Engineer: The target is a relaxase/mobilization nuclease domain-containing protein from Campylobacter concisus: MLVKFLRTYTGGGLGSINYLLNERKAAGTARVIKGDENLTRAIIKGITYKQKTCFGVLSFEEKYDFLTEEQKLKIIKDFERALLGEYMLERTNVLWVEHSDKDGRLELNFLIPKR

The starting antibody Fv, numbered sequentially along each chain, is: VH: DVQLQESGPSLVKPSQTLSLTCSVTGDSITNKHWSWIRKFPGNRLEYMGYVEYNGSTSYNPSLKSRISITRDTSKNQYYLDLNSVTTEDTATYYCANYRGDYWGQGTLVTVSA VL: DIVLTQSPATLSVTPGNSVSLSCRASQSVEQVLHWYQQKSHESPRLLIKFGNQLHSGIPSRFSGSGSGTDFTLSINSVETEDFGMYFCQQNVTSPSTFGGGTKLEIK

Here is the predicted structure of the unmutated complex.
């Protein structure tokens, strides 16, 4: 598992949500695995400063279907706890989007509205 | 195209072991997770358990002491063993992949003296 | 275990009308909620995966919505081949569980 934090786009994170979902909608290679897309969009719209989101990816060598859903969600929860700590864990909105390429390698992308 | 076929006895006596085979064609069983699911009279579905692509298993706790799911990768088959059956184990038994997009046709197993 | 409650238990509809079927979970299942159709003497057929993704080969009159605890299967303009049982399944936590089903029948 490799962790990367990615540059946020000037468009305030809405471009990041569109990038995570729109590029893969016809191919069926993206889905929201945890979090609420609409709530995330609404929170980002309320942010007034330029860098509105923290954006990153967990990249795996395993194919997306070699992990069970329970295993993926445990990885997500453990990562959120490590990143945010116990206090902020329930106070921070995180959107997770699963990607798989044509060869099916798992990527778990995360987007955190700042504040 | 992936296809699944259940086989085994249609009648089992109480206290015996119910043993079923799922034969898989169109993919290697080492490429997916594979499940056993049963449907009771009255349309209640129960997820019994699954075997992962690597042979690891997960069982419904309600069946844990009685259930075993195994596989034979050379035959591309996986198996259900359910020990100490009673009439309440009478059901249609399905094999399916973990994601639920491929199912066998189901086999009715009746447990009766 | 996560309990899935489907309502109504039976839904009578005239072909051509639209319907919505409810599945409510006892705790959050995130988006890991699938919908199946099962006609008499047939195996379950996957319709909707992950709450809202139409499975390959399923007619577009089927759609799914919801997340967390409240999920809906919608059938726009019901056809005669749509009558049968509908089940939801959560697969977020072991053991995976199914709802009790909704019978869709002709009015």
């Amino acid at each position: 598992m490799l962790v990367k934090f990615l540059r946020t786009y000037t468009g305030g994170g809405l471009g990041s949500i569109n990038y995570l979902l729109n590029e893969r909608k016809a191919a069926g290679t993206a889905r929201v695995i945890k979090g609420d897309e609409n709530l995330t969009r609404a929170i980002i719209k309320g942010i007034t400063y330029k860098q509105k989101t923290c954006f990153g990816v967990l990249s795996f060598e395993e194919k997306y279907d070699f992990l069970t859903e329970e295993q993926k969600l445990k990885i997500i929860k453990d990562f959120e706890r490590a990143l945010l700590g116990e206090y902020m864990l329930e106070r921070t909105n995180v959107l997770w989007v699963e990607h798989s390429d044509k060869d099916g390698r798992l990527e778990l992308n995360f987007l955190i509205p700042k504040r | 195209d992936v296809q699944l076929q259940e086989s085994g006895p249609s009648l089992v006596k109480p206290s015996q072991t119910l043993s079923l085979t799922c034969s898989v064609t169109g993919d290697s069983i080492t490429n997916k997770h594979w499940s056993w699911i049963r449907k009771f009279p009255g349309n209640r579905l129960e997820y019994m358990g699954y075997v992962e692509y690597n042979g690891s298993t997960s069982y419904n706790p309600s069946l844990k002491s009685r259930i075993s799911i195994t596989r034979d990768t050379s035959k591309n088959q996986y198996y259900l063993d359910l020990n100490s059956v009673t009439t309440e184990d009478t059901a249609t038994y399905y094999c399916a992949n973990y994601r639920g997009d491929y199912w066998g046709q189901g086999t009715l197993v009746t447990v009766s003296a | 275990d996560i309990v899935l409650t489907q309502s109504p238990a039976t839904l009578s509809v005239t072909p051509g009308n639209s319907v919505s079927l409810s599945c409510r979970a006892s705790q959050s299942v995130e988006q890991v909620l699938h919908w199946y159709q099962q006609k008499s003497h047939e195996s379950p057929r996957l319709l909707i995966k992950f709450g809202n993704q139409l499975h390959s080969g399923i007619p577009s009159r089927f759609s799914g919505s919801g997340s967390g605890t409240d999920f809906t299967l919608s059938i726009n303009s019901v056809e005669t081949e749509d009558f049968g049982m509908y089940f939801c399944q959560q697969n977020v936590t072991s053991p995976s569980t199914f709802g009790g089903g909704t019978k869709l029948e002709i009015k």

Analyst: The structures and binding effects are all predictions, not measurements, and may be mistaken.

Engineer: The first candidate combines heavy N31R, heavy Y98W and light F50G. What happens?

Analyst: Predicted affinity falls sharply, so the starting design stays. Originally, heavy Tyr98 rests against target Thr68 and hydrogen-bonds to the Glu69 backbone, light Phe50 lies against target Arg31 and Glu69, and heavy Asn31 grazes target Phe66. The candidate has no reliable bound structure. Losing the phenyl ring or fitting in a bulkier tryptophan could be responsible.

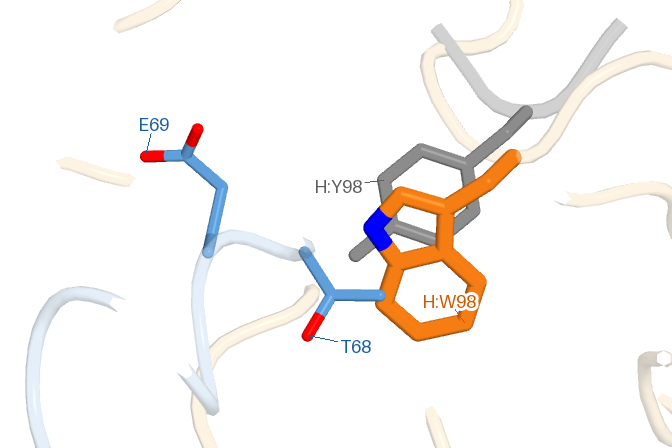
Heavy Y98W beside target Thr68 and Glu69, with the old side chain gray, the new one orange and target residues blue. Throughout, dashed lines are the polar contacts of just the one model drawn; a bond that most other predictions lack is treated as absent in the text.

Engineer: What about heavy H33I with light V92I and S96H?

Analyst: The predicted effect is positive, making this the best design so far. Heavy His33 packs only against target Phe66, whereas isoleucine also reaches Leu67 and Thr68. Light Ile92 keeps valine's contact with target Leu73. Light Ser96 has no stable partner, but the longer histidine hydrogen-bonds to target Glu70. Elsewhere, heavy Lys32 and Arg99 gain salt bridges to target Asp65. Both packing and polar bonding may help, though no edit is isolated.

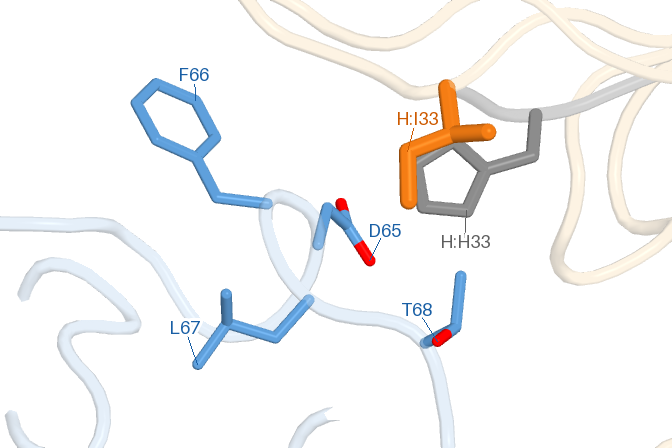
Heavy H33I with target Asp65, Phe66, Leu67 and Thr68.

Engineer: Building on that, how do heavy E52R, light I92K and light S94L fare?

Analyst: They are expected to reduce affinity greatly. Beforehand, heavy Glu52 hydrogen-bonds to target Gln71, light Ser94 bonds to target Glu70, and light Ile92 meets target Leu73. The new contacts cannot be placed with confidence, but leucine lacks serine's hydroxyl, and lysine would bring a charge to a hydrophobic contact.

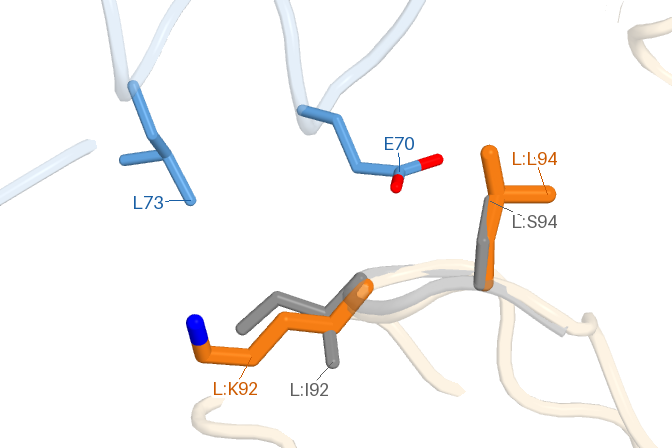
Light I92K and S94L, overlaid on the earlier design's pose, near target Glu70 and Leu73.

Engineer: And heavy Y50N and E52S with light I92Y?

Analyst: Predicted affinity falls. Heavy Tyr50 sits against target Thr68, a contact asparagine loses. Heavy Ser52 only brushes target Gln71, where glutamate makes a hydrogen bond. Light Tyr92 trades isoleucine's packing against target Leu73 for glancing contacts. The shorter heavy-chain residues seem to lack reach, and the added ring finds no snug fit.

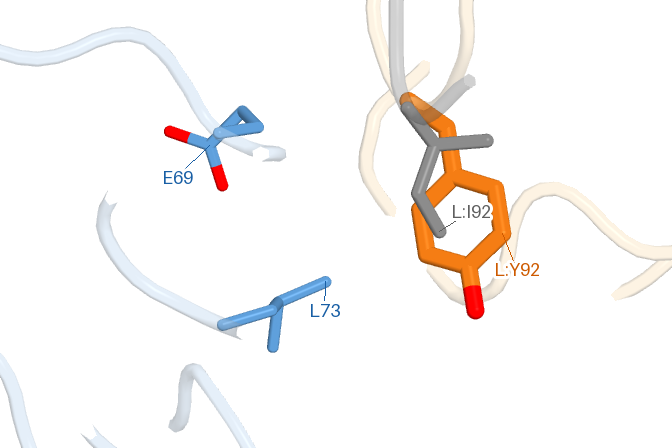
Light I92Y beside target Glu69 and Leu73.

Engineer: What do heavy N31R, heavy I33V and light F50L do?

Analyst: The predicted effect is strongly negative, and no dependable complex emerges. Heavy Asn31 is peripheral, but heavy Ile33 covers target Phe66 through Thr68, and light Phe50 covers target Arg31 and Glu69. Trimming both side chains may loosen the packing, although the added arginine could also contribute.

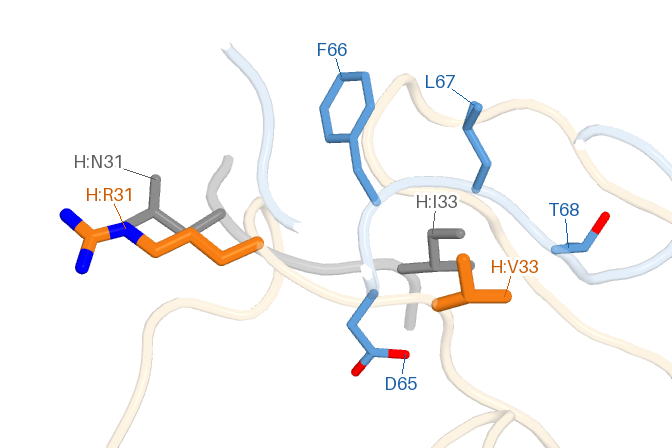
Heavy I33V and N31R alongside target Asp65 through Thr68.

Engineer: Suppose heavy I33V comes with heavy Y53W and light S94N?

Analyst: Predicted affinity drops steeply, leaving the binding arrangement uncertain. Besides shortening heavy Ile33, this alters heavy Tyr53, which leans on target Phe66, and light Ser94, which bonds to target Glu70. Tryptophan is still aromatic and asparagine still polar, so shape may matter as much as chemical class.

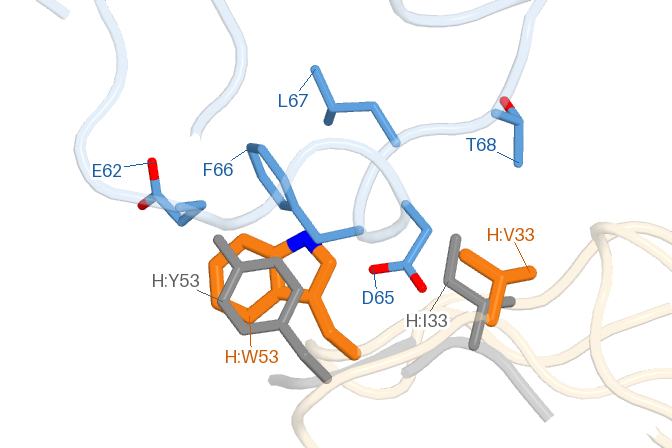
Heavy I33V and Y53W with target Glu62 and Asp65 through Thr68.

Engineer: How about heavy Y50M with light F50D and N91Q?

Analyst: That is expected to reduce affinity. Heavy Met50 preserves the contact with target Thr68, and light Gln91 stays as marginal as asparagine. Light Asp50 replaces the ring's packing with a salt bridge to target Arg31, but sits near the equally negative Glu69. Heavy Arg99 also loses its bonds to target Tyr64 and Asp65. Repulsion and lost contacts plausibly outweigh the new bridge.

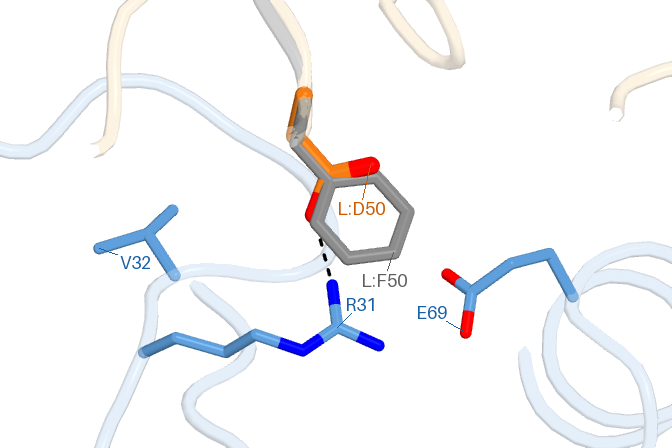
Light F50D near target Arg31, Val32 and Glu69, with the old binder overlaid on the new pose.

Engineer: What comes of heavy N31S with light E30Y and Q53V?

Analyst: Predicted affinity falls a long way, with no trustworthy placement of the antibody. The old contacts do not explain this: light Glu30 has no steady partner, while heavy Asn31 and light Gln53 only skim the target.

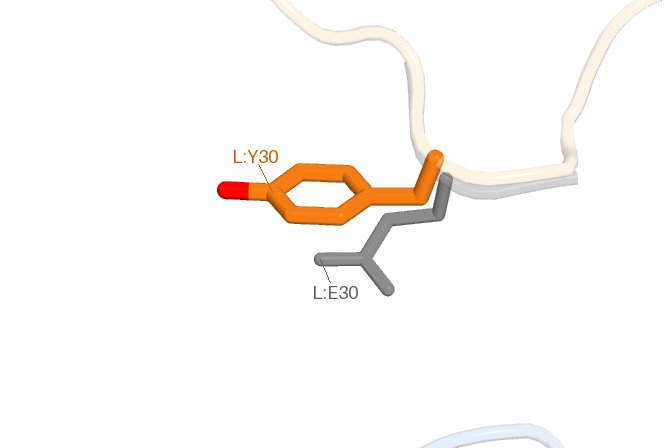
Light E30Y, overlaid on the earlier design's pose, with no target residue close enough to draw.

Engineer: And heavy E52Q with light F50V and T93L?

Analyst: The predicted effect is very negative, and the bound structure is unresolved. Light Thr93 hardly meets target Glu70, and glutamine could in principle keep heavy Glu52's hydrogen bond to target Gln71. One possible cause is that valine cannot span target Arg31 and Glu69 as light Phe50 does.

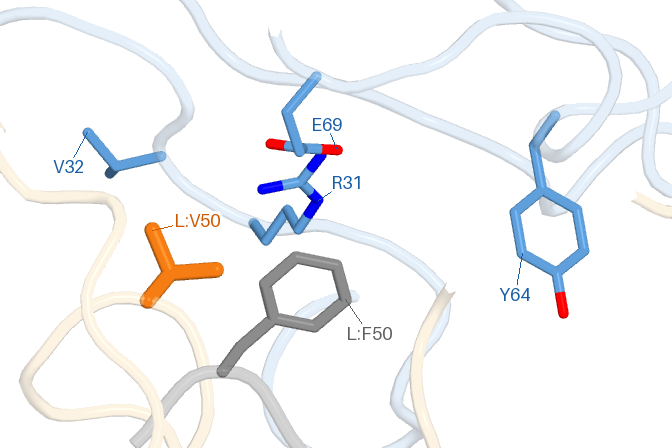
Light F50V among target Arg31, Val32, Tyr64 and Glu69.

Engineer: What about light E30Y, Q31H and V32N together?

Analyst: Predicted affinity rises, and this becomes the best design so far. Light Glu30 and Gln31 have no lasting contacts. Now light Tyr30 lies against target Lys34 and Leu73 and hydrogen-bonds to Lys77, while light His31 meets target Val32 and Lys34 and bonds to the Gly35 backbone. Light Asn32 keeps valine's packing against target Glu69 and adds a hydrogen bond.

This wider footprint seems to outweigh some lost packing at heavy Ile33 and the lost heavy Lys32 salt bridge. Light E30Y also appears in a much poorer candidate, so the accompanying edits evidently matter.

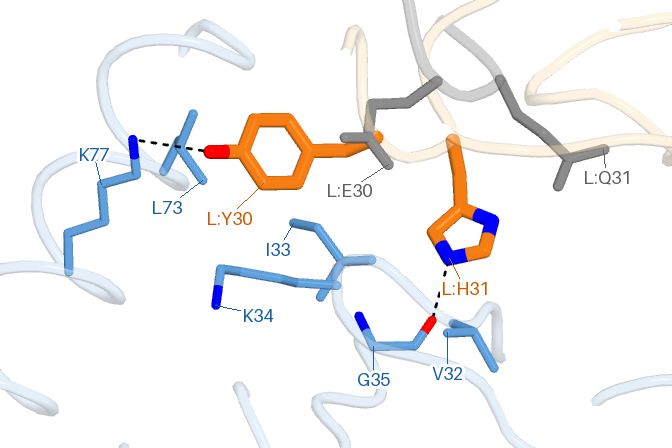
Light E30Y and Q31H with target Val32 through Gly35, Leu73 and Lys77.

Engineer: From that design, what do heavy R99L, light N32D and light F50L give?

Analyst: They are expected to reduce affinity severely, and no credible complex results. In the best design so far, heavy Arg99 forms salt bridges with target Asp65 and Glu69, which leucine cannot make. Light Asp32 would put a negative charge where asparagine bonds to target Glu69, and light Phe50's ring is gone too. A poorer match to this acidic patch is a likely reason.

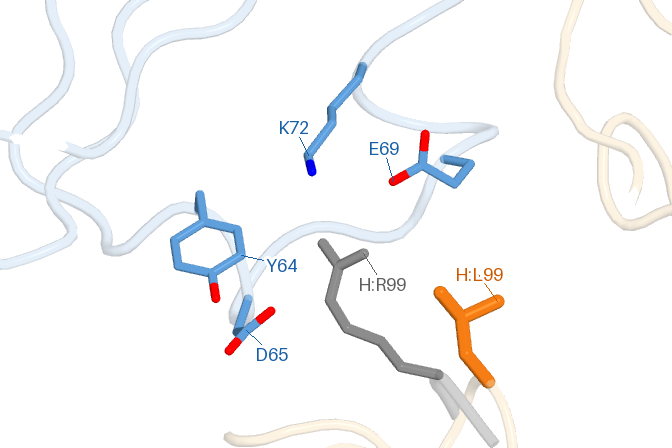
Heavy R99L, overlaid on the earlier design's pose, near target Tyr64, Asp65, Glu69 and Lys72.

Engineer: How does a candidate with heavy I33V, heavy Y53I and light F50L do?

Analyst: Its predicted affinity falls heavily, and its position on the target is unclear. Heavy Ile33 makes only faint contacts by now, so suspicion rests more on removing two rings: heavy Tyr53 against target Phe66, and light Phe50 against target Arg31 and Glu69. Branched side chains may not reproduce those flat surfaces.

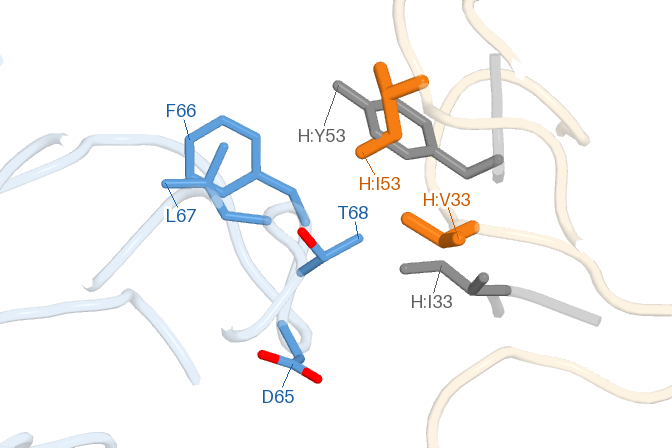
Heavy I33V and Y53I beside target Asp65 through Thr68.

Engineer: What if the edits are heavy N31K, heavy R99I and light N32T?

Analyst: The predicted effect is again strongly negative, without a reliable structure to inspect. Heavy Asn31 only grazes target Phe66. Isoleucine, however, cannot replace heavy Arg99's salt bridges, and threonine may not reach target Glu69 as light Asn32 does, so that glutamate could lose two partners at once.

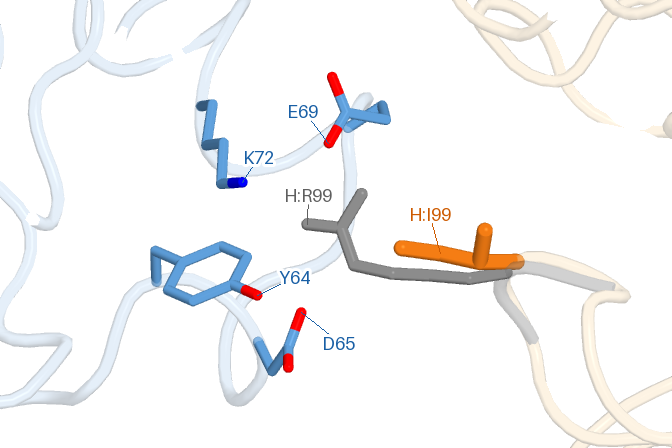
Heavy R99I, superimposed on the earlier design's pose, with target Tyr64, Asp65, Glu69 and Lys72.

Engineer: And heavy N31K, Y50Q and E52Q?

Analyst: Predicted affinity falls sharply. Heavy Lys31 remains peripheral, and heavy Gln52 keeps the hydrogen bond to target Gln71, but heavy Gln50 scarcely reaches Thr68, the target residue that tyrosine packs against. Heavy Tyr98, light Tyr30 and light Asn32 also lose hydrogen bonds to target Glu70, Lys77 and Glu69, respectively. That suggests a disturbance spreading across both chains.

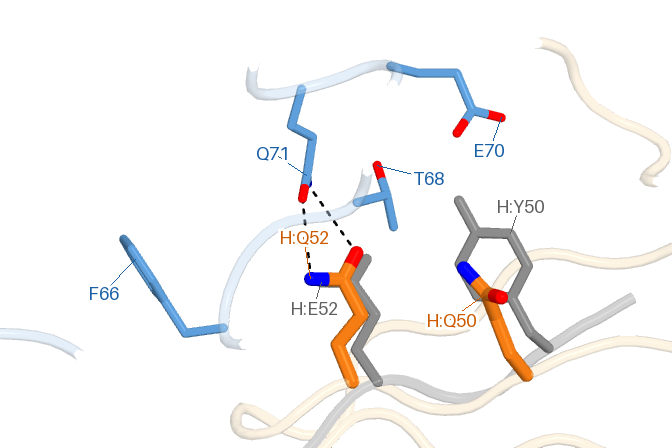
Heavy E52Q and Y50Q near target Phe66, Thr68, Glu70 and Gln71.

Engineer: What happens with heavy N31V, heavy R99H and light H31D?

Analyst: They are expected to reduce affinity greatly. Heavy Val31 stays marginal, and heavy His99 still touches target Asp65 but lacks arginine's salt bridges. Light Asp31 gains a bridge to target Arg31 while giving up histidine's contacts with target Val32, Lys34 and Gly35, and neighbouring light Tyr30 loses its packing. Even with heavy Lys32 bridging to target Asp65 again, the new charge pairs apparently cannot compensate.

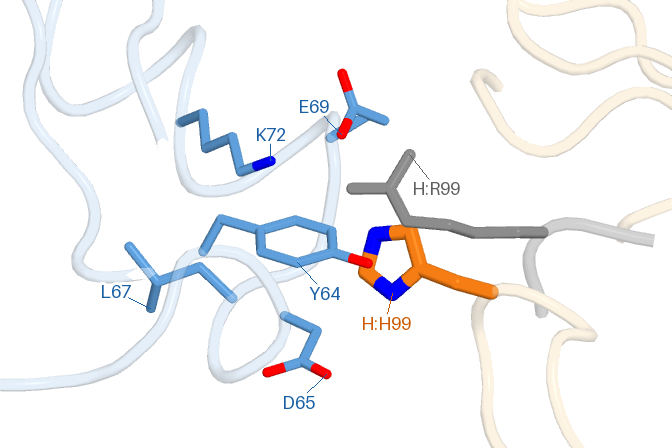
Heavy R99H among target Tyr64, Asp65, Leu67, Glu69 and Lys72.

Engineer: How about heavy N31S, heavy R99L and light Q53I?

Analyst: The predicted effect is large and negative, with no convincing bound arrangement. Heavy Arg99's salt bridges are the obvious loss, since heavy Asn31 and light Gln53 barely reach the target. Yet an earlier candidate editing both those peripheral positions also does very poorly with arginine intact, so the cause stays open.

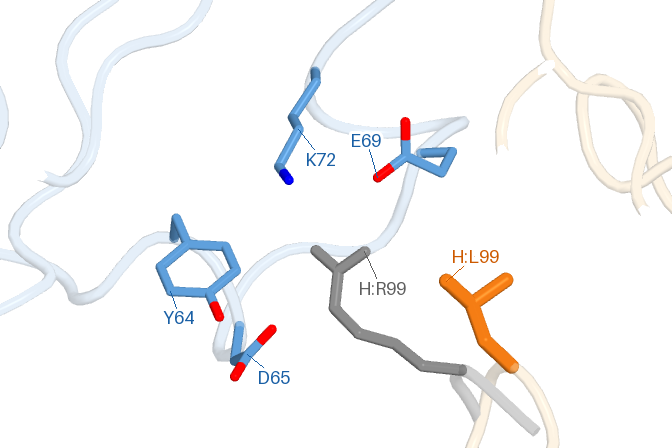
Heavy R99L, placed on the earlier design's pose, beside target Tyr64, Asp65, Glu69 and Lys72.

Engineer: Which design is best overall?

Analyst: The one carrying heavy H33I and light E30Y, Q31H, V32N, V92I and S96H. Its predicted affinity is far above that of the starting design, with moderate confidence in the modelled interface: VH: DVQLQESGPSLVKPSQTLSLTCSVTGDSITNKIWSWIRKFPGNRLEYMGYVEYNGSTSYNPSLKSRISITRDTSKNQYYLDLNSVTTEDTATYYCANYRGDYWGQGTLVTVSA VL: DIVLTQSPATLSVTPGNSVSLSCRASQSVYHNLHWYQQKSHESPRLLIKFGNQLHSGIPSRFSGSGSGTDFTLSINSVETEDFGMYFCQQNITSPHTFGGGTKLEIK

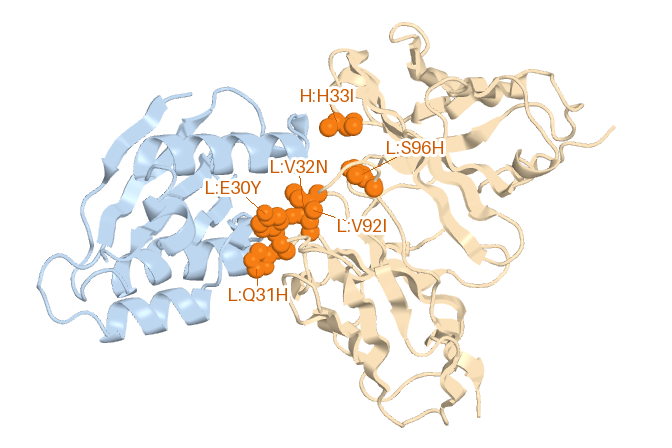
The whole final complex, with the target pale blue, the binder pale orange and side chains that differ from the start as orange spheres.

Engineer: What does this target want from a binder?

Analyst: The predictions favor a positive charge and hydrogen-bond donors facing its acidic residues. Heavy Arg99 pairs with target Asp65 and Glu69, despite the nearby target Lys72. Light Asn32 bonds to target Glu69, while heavy Tyr98, light Ser94 and light His96 bond to target Glu70. Alongside them, heavy Glu52 hydrogen-bonds to target Gln71.

Around that polar centre, they favor aromatic and hydrophobic packing: heavy Tyr53 on target Phe66, heavy Tyr50 and Tyr98 on target Thr68, light Phe50 on target Arg31 and Glu69, and light Ile92 on target Leu73. Rings that also hydrogen-bond, at light Tyr30 and His31, extend the interface to target Lys34, Gly35 and Lys77.

They disfavor candidates that swap those rings for non-aromatic side chains, replace heavy Arg99 or put an acid beside target Glu69. Every candidate editing heavy Asn31 also fares poorly, despite its faint contacts. Because the edits always come in groups, these preferences for individual positions remain inferences.